# Mutating a minibinder against an Actinoplanes NlpC/P60 domain-containing protein

Target sequence: MIAYARSQVGKRYVRGGEGPYGFDCSGLTKRAYARAGLRLPHSSGAQARRARTVSRSKARPGDLVVGSGHVGIYMGNGMMIDAGNHRTGVVYRKLYRGLSVSRLG

Starting binder: MTDEERYRVIAREFVRLLAKREGASIDEKMAYSLRMLALIDELGVDIEEVDKNPAMDAAFREALEEARRARRQ

Here is the predicted structure of the unmutated complex.
Amino acid sequence: MIAYARSQVGKRYVRGGEGPYGFDCSGLTKRAYARAGLRLPHSSGAQARRARTVSRSKARPGDLVVGSGHVGIYMGNGMMIDAGNHRTGVVYRKLYRGLSVSRLG
Amino acid sequence: MTDEERYRVIAREFVRLLAKREGASIDEKMAYSLRMLALIDELGVDIEEVDKNPAMDAAFREALEEARRARRQ
Repeated sequence: MIAYARSQVGKRYVRGGEGPYGFDCSGLTKRAYARAGLRLPHSSGAQARRARTVSRSKARPGDLVVGSGHVGIYMGNGMMIDAGNHRTGVVYRKLYRGLSVSRLG
Repeated sequence: MTDEERYRVIAREFVRLLAKREGASIDEKMAYSLRMLALIDELGVDIEEVDKNPAMDAAFREALEEARRARRQ
């Protein structure tokens, strides 16, 4: 999952995208989690409802990053990979205000 | 420096990094992404808000067009 997420940095943002050529936020997380054998819906809201918030001290690489209408992959050390928007594509960046880290299952 | 001049300087650097990222290794792409987002922090807004500010949007569109012209030479 983590190595897959890294390899997708720089890919295009495409609304409705689930790869391989481009992603939206929940399409990236869906594809990355599929690499770990977990099926997720292509919906940031549905993904968020399946996860429980964990404290930052307990967050681990691979946890889901959740915000309002947005999801990403927690990379550790306060960092994430997410399909940001059409200007950035898939990026590695610091968690910004309003995001939490959550765990599936 | 006016806000519009500052926006153009930031947008040009962002587009320059974006172009460098396209051909980079995985580790380099991660580093370029961090630098690109640091430039957006200098604007004081979320990257999503750039589209909603006409002067910022214009600066990024102009920077992209300049970069395209330079590649075509």

All structures and binding outcomes here came from computation, and none was measured.

## Design 1: S33D, L37Y, I47V, V50A

Predicted affinity increased with these mutations, making this design the incumbent. Asp33 kept the serine's contacts with target Val91 and Tyr92 and added a hydrogen bond to the Tyr92 backbone. Tyr37 lay against target Val91 and Arg93, as leucine had, and also hydrogen-bonded to Thr88. Val47 met target Tyr96 instead of Asn85, Arg87 and Thr88, while Ala50 lost contact with Arg87. Adding hydrogen bonds to existing packing may have helped, though no mutation was tested alone.

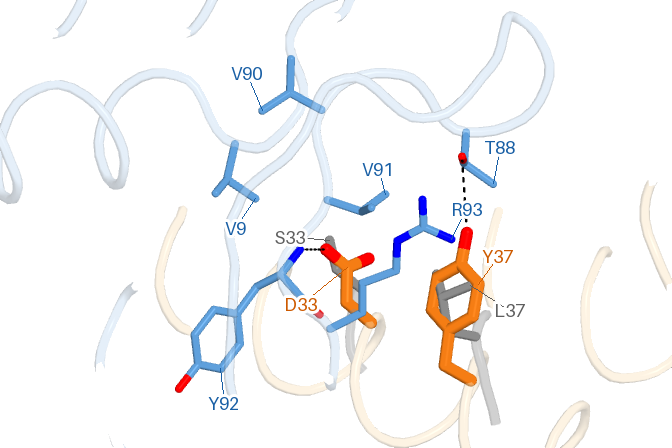
S33D and L37Y near target Thr88, Val91, Tyr92 and Arg93, with old side chains gray, new ones orange and target residues blue. The close-ups each come from a single predicted structure, whose polar contacts are dashed; the text goes by what most predictions agree on, which may be fewer bonds.

## Design 2: D33V, D46K

This pair was expected to reduce affinity sharply and was discarded. The incumbent's Asp33 and Asp46 had hydrogen-bonded to the target backbone at Tyr92 and Arg97, respectively. Neither new side chain can accept a hydrogen bond, a possible explanation, although the variant could not be placed reliably.

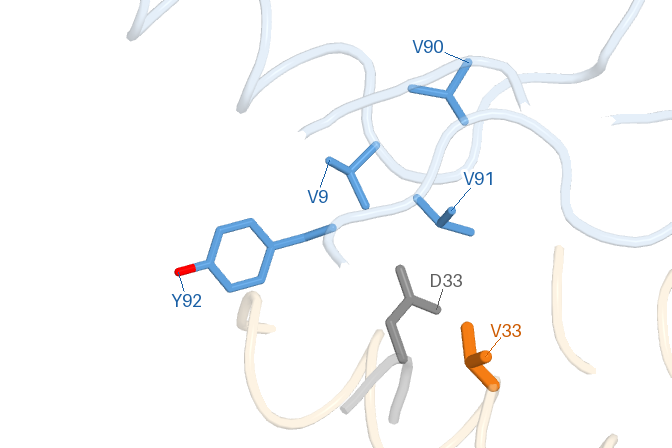
D33V beside target Val91 and Tyr92.

## Design 3: I26Q, Y37L

Predicted affinity fell steeply, so the incumbent stayed. No dependable complex emerged. Ile26 had touched target Ser7, and Tyr37 had bonded to target Thr88. Leucine lacks tyrosine's hydroxyl and reach, but the polar Gln26 may also have contributed.

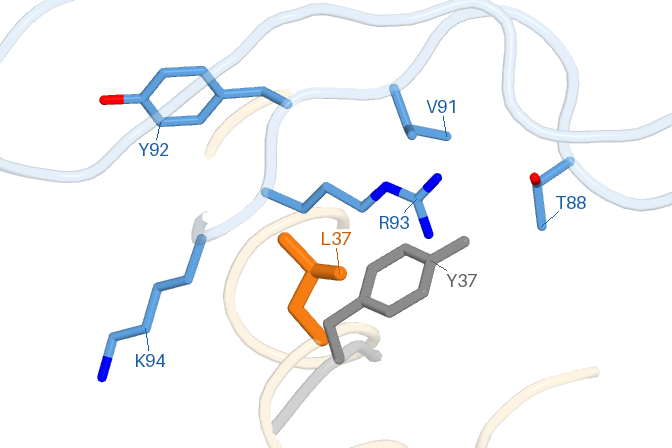
Y37L overlaid on the earlier pose, near target Thr88, Val91 and Arg93.

## Design 4: I26E, M30I, D33L

These mutations were dropped after a large decrease in predicted affinity. The binding geometry was uncertain. Previously, Ile26 had contacted target Ser7, and Met30 had rested against target Arg6, Val9 and Tyr92. Leu33 could not reproduce aspartate's bond to the target backbone, a plausible cost shared with design 2.

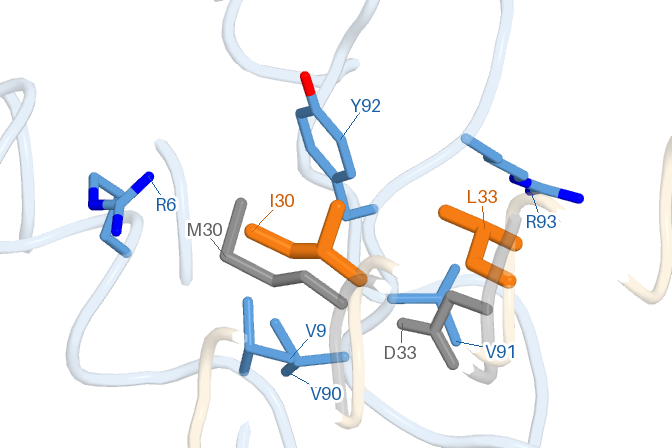
D33L and M30I overlaid on the earlier pose, near target Arg6, Val9 and Tyr92.

## Design 5: F14M, E48R, K52A

Predicted affinity increased greatly, and all three mutations were carried forward. Met14 retained contact with target Thr88, Arg48 sat against target Tyr96 where glutamate had only grazed it, and Ala52 brushed target Arg87. Elsewhere, binder Arg21 regained a bond to the target's Thr88 backbone and binder Met36 reached the same residue, while binder Asp46 lost its bond to target Arg97. The modest local changes did not explain so large a gain; the helices may have settled more favorably.

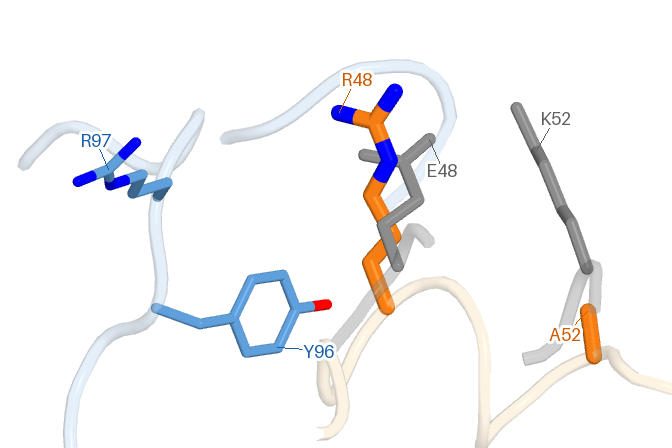
E48R and K52A with target Tyr96 and Arg97.

## Design 6: L34W, A52Q, D57W

A large loss of predicted affinity ruled out this combination. Leu34 had nestled against target Met79 and Tyr92, and Asp57 had formed a salt bridge with target Arg87, which also lay near binder Ala52. The tryptophans added bulk and removed that negative charge. Either could have hurt, but there was no trustworthy pose to inspect.

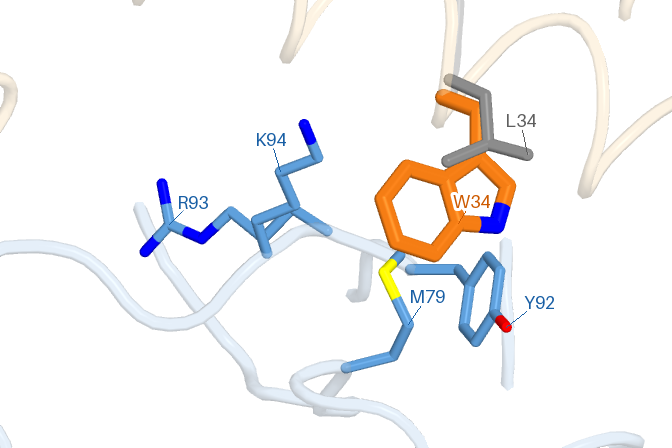
L34W overlaid on the earlier pose, beside target Met79 and Tyr92.

## Design 7: K29R, L34F

Predicted affinity decreased, and design 5 remained the incumbent. Arg29 added a hydrogen bond to the target's Val9 backbone, but Phe34 touched only target Met79, losing Tyr92. Binder Met30 lost target Val9, and binder Tyr37 switched its hydrogen bond from target Arg93 to Thr88. The rigid ring may have fitted less well than leucine.

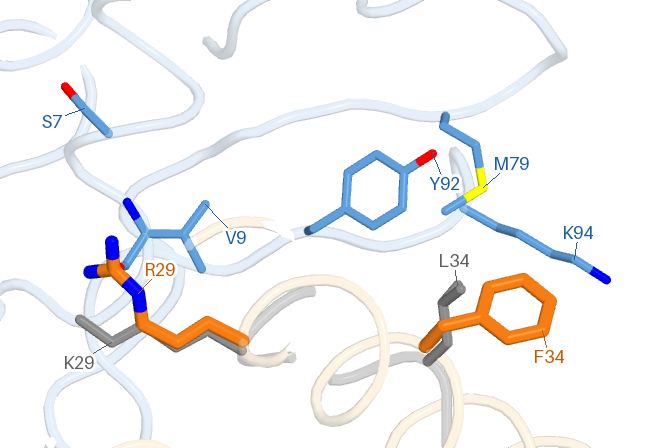
L34F and K29R near target Val9, Met79 and Tyr92.

## Design 8: Y37W, R48W, A50W

The three tryptophans were expected to reduce affinity greatly and were not kept. Trp37 still lay against target Val91 and Arg93 but lacked tyrosine's hydrogen bond. Trp48 lost target Tyr96, whereas Trp50 added packing against target Arg87 and Thr88. Binder Asp51 also lost its salt bridge to target Arg93, suggesting that extra bulk could not replace the polar bonds to this arginine.

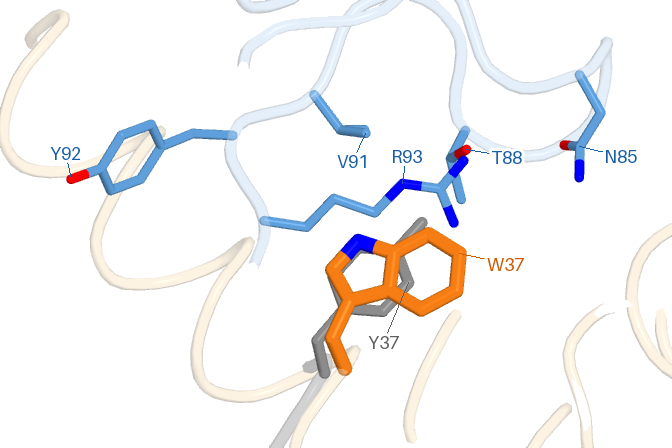
Y37W beside target Val91 and Arg93.

## Design 9: Y37M, D51V

The incumbent held, as predicted affinity dropped sharply. The variant had no reliable placement. Tyr37 and Asp51 had both bonded to target Arg93, and Asp51 also to target Asn85. Nonpolar replacements probably left those groups without partners.

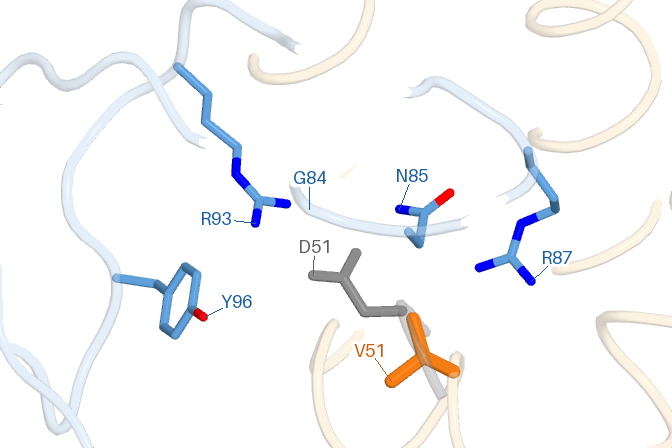
D51V overlaid on the earlier pose, near target Asn85, Arg87 and Arg93.

## Design 10: R21H, M30E

This pair greatly decreased predicted affinity and was set aside. With the new pose uncertain, only the old contacts offered clues. Histidine may have been too short to replace Arg21's bond to the target's Thr88 backbone. Glu30 put a charge where methionine had touched target Val9 and Tyr92, a possible penalty despite nearby Arg6.

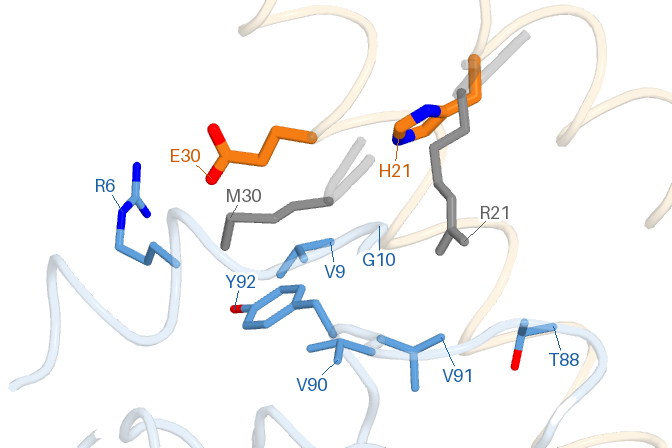
R21H and M30E overlaid on the earlier pose, near target Val9, Thr88 and Tyr92.

## Design 11: M14L, D33N, Y37F

Predicted affinity fell far below the incumbent's, and none of these mutations was retained. Leu14 kept target Thr88 and added Arg87. Asn33 preserved the backbone bond to target Tyr92 but lost its packing there, and binder Leu34 lost target Met79. Phe37 kept tyrosine's packing without the bond to target Arg93. The missing hydroxyl or the missing charge at position 33 may therefore have mattered.

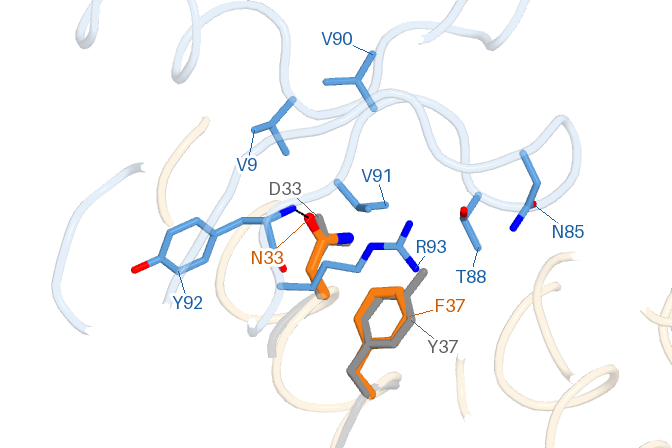
D33N and Y37F beside target Val91, Tyr92 and Arg93.

## Design 12: A50I, D51F, N53G

Expected to reduce affinity substantially, this design was also discarded. Ile50 lost alanine's backbone hydrogen bond to target Arg87, and Gly53 lost a faint contact there. Phe51 lay against target Asn85 and Arg87 but made none of aspartate's polar bonds, including the salt bridge to Arg93. As in design 9, a hydrophobic residue seemed poorly suited to this polar patch.

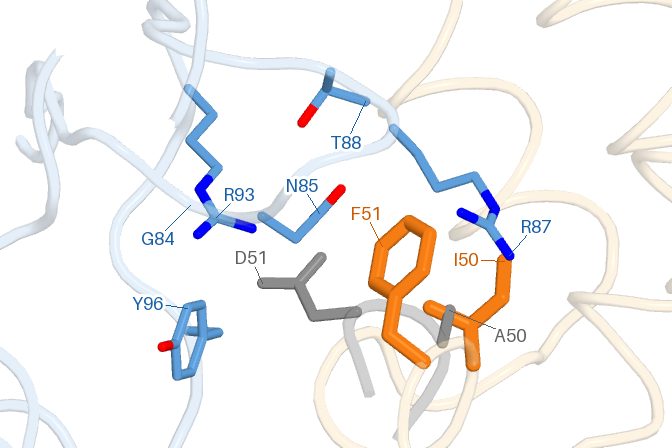
D51F and A50I near target Asn85, Arg87 and Arg93.

## Design 13: M30I, R48E

These mutations were expected to enhance affinity, and the design became the incumbent. Ile30 kept target Val9 and Tyr92, suitable neighbors for a branched hydrophobic side chain, while giving up Arg6. Glu48 still contacted target Tyr96. Binder Asp41 gained a salt bridge to target Lys94, perhaps outweighing the contact lost between binder Leu34 and target Met79. The result suggested that Arg48 had not been essential in design 5, nor Ile30 the main problem in design 4.

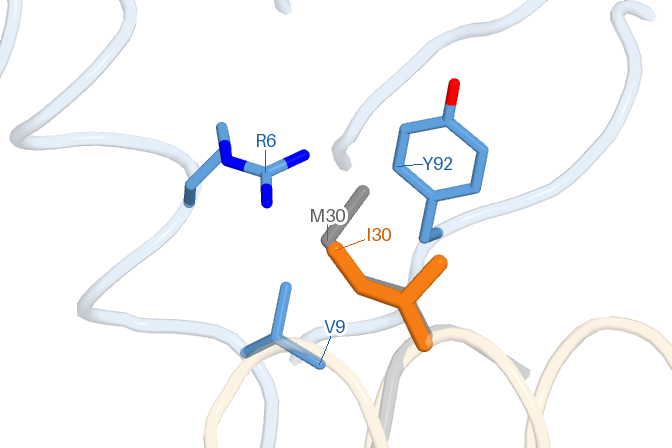
M30I with target Arg6, Val9 and Tyr92.

## Design 14: K29L, Y37W, D41W

Predicted affinity decreased steeply, leaving the incumbent in place. Leu29 maintained contact with target Val9. Trp37 moved from target Val91 and Arg93 to Lys94, and Trp41 lost the salt bridge there. Binder Met14, Leu18 and Arg21 all lost contacts with target Thr88, so the bulky rings may have displaced the binder.

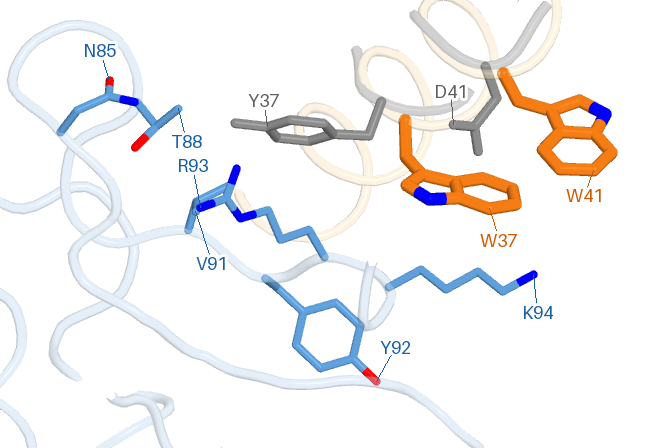
Y37W and D41W near target Val91, Arg93 and Lys94.

## Design 15: R21K, D33T, M36G, E48D

Much lower predicted affinity eliminated this set. No convincing complex was obtained. Arg21 had bonded to the target backbone at Thr88 and Val90, and Asp33 at Tyr92; lysine and threonine may have missed those geometries. Gly36 removed a side chain that had touched target Thr88 and may have loosened the helix, while Asp48 had less reach toward target Tyr96.

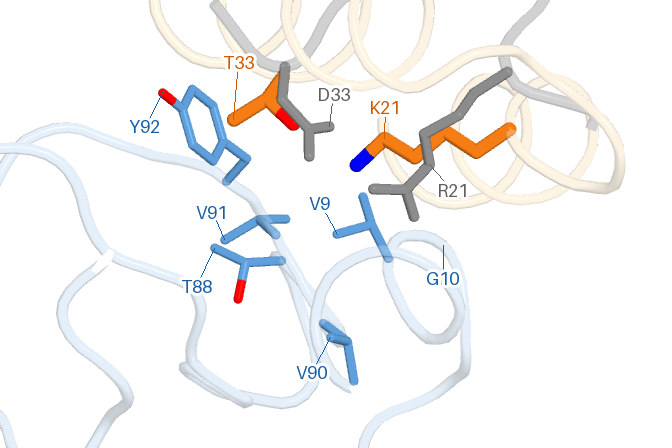
D33T and R21K near target Thr88, Val90 and Tyr92.

## Design 16: V47I, E48Y, D57Q

Affinity was predicted to decrease greatly, so the incumbent was kept. Val47 and Glu48 had both touched target Tyr96, where larger residues might have crowded, and neutral Gln57 could not preserve the salt bridge to target Arg87. An uncertain pose left both explanations open.

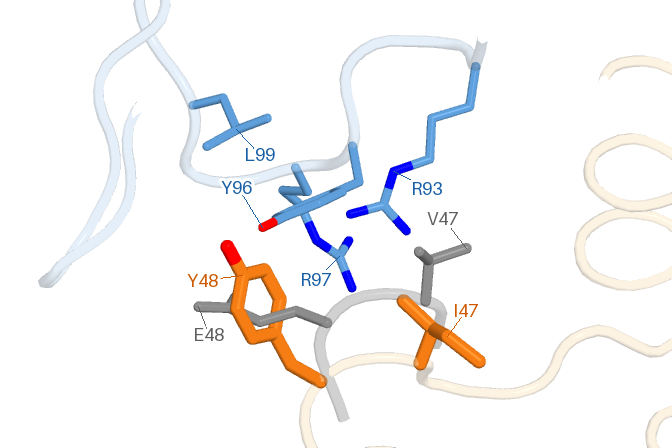
E48Y and V47I overlaid on the earlier pose, near target Tyr96 and Arg97.

## The final design and the target's preferences

Design 13 was the best overall, with a confidently modelled interface and much higher predicted affinity than the start. It carried F14M, M30I, S33D, L37Y, I47V, V50A and K52A.

Final binder: MTDEERYRVIAREMVRLLAKREGASIDEKIAYDLRMYALIDELGVDVEEADANPAMDAAFREALEEARRARRQ

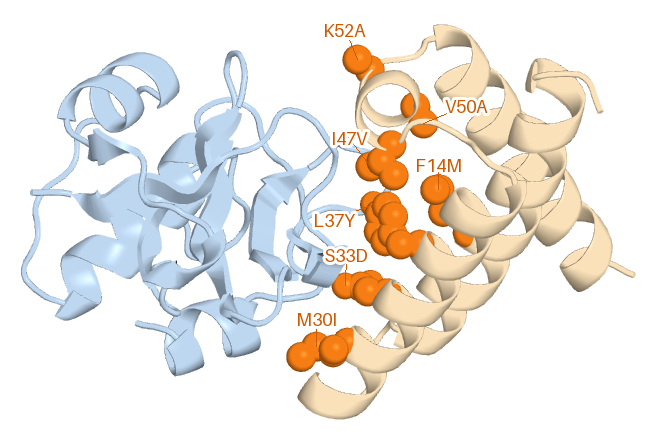
The final complex, with the target pale blue, the binder pale orange and side chains that differ from the start as orange spheres.

The predictions favored a binder whose second helix lay along target Val91 to Lys94, with Asp33 bonding to the Tyr92 backbone, Tyr37 offering Arg93 both a ring and a hydroxyl, and Asp41 pairing with Lys94. Medium-sized hydrophobic residues, Ile30 and Leu34, suited the surface around target Tyr92.

Around the target's Asn85 to Thr88 loop, they favored the long binder Arg21 for backbone hydrogen bonds, Met14 and Met36 for packing, and a small Ala50. Acidic binder residues complemented the target's arginines, Asp51 pairing with Arg93 and Asp57 with Arg87.

They disfavored replacing binder Asp33, Tyr37, Asp51 or Asp57, shortening Arg21, or putting aromatic bulk at position 34, and every design that introduced tryptophan fared much worse. Because mutations always came in groups, each of these preferences remained an inference.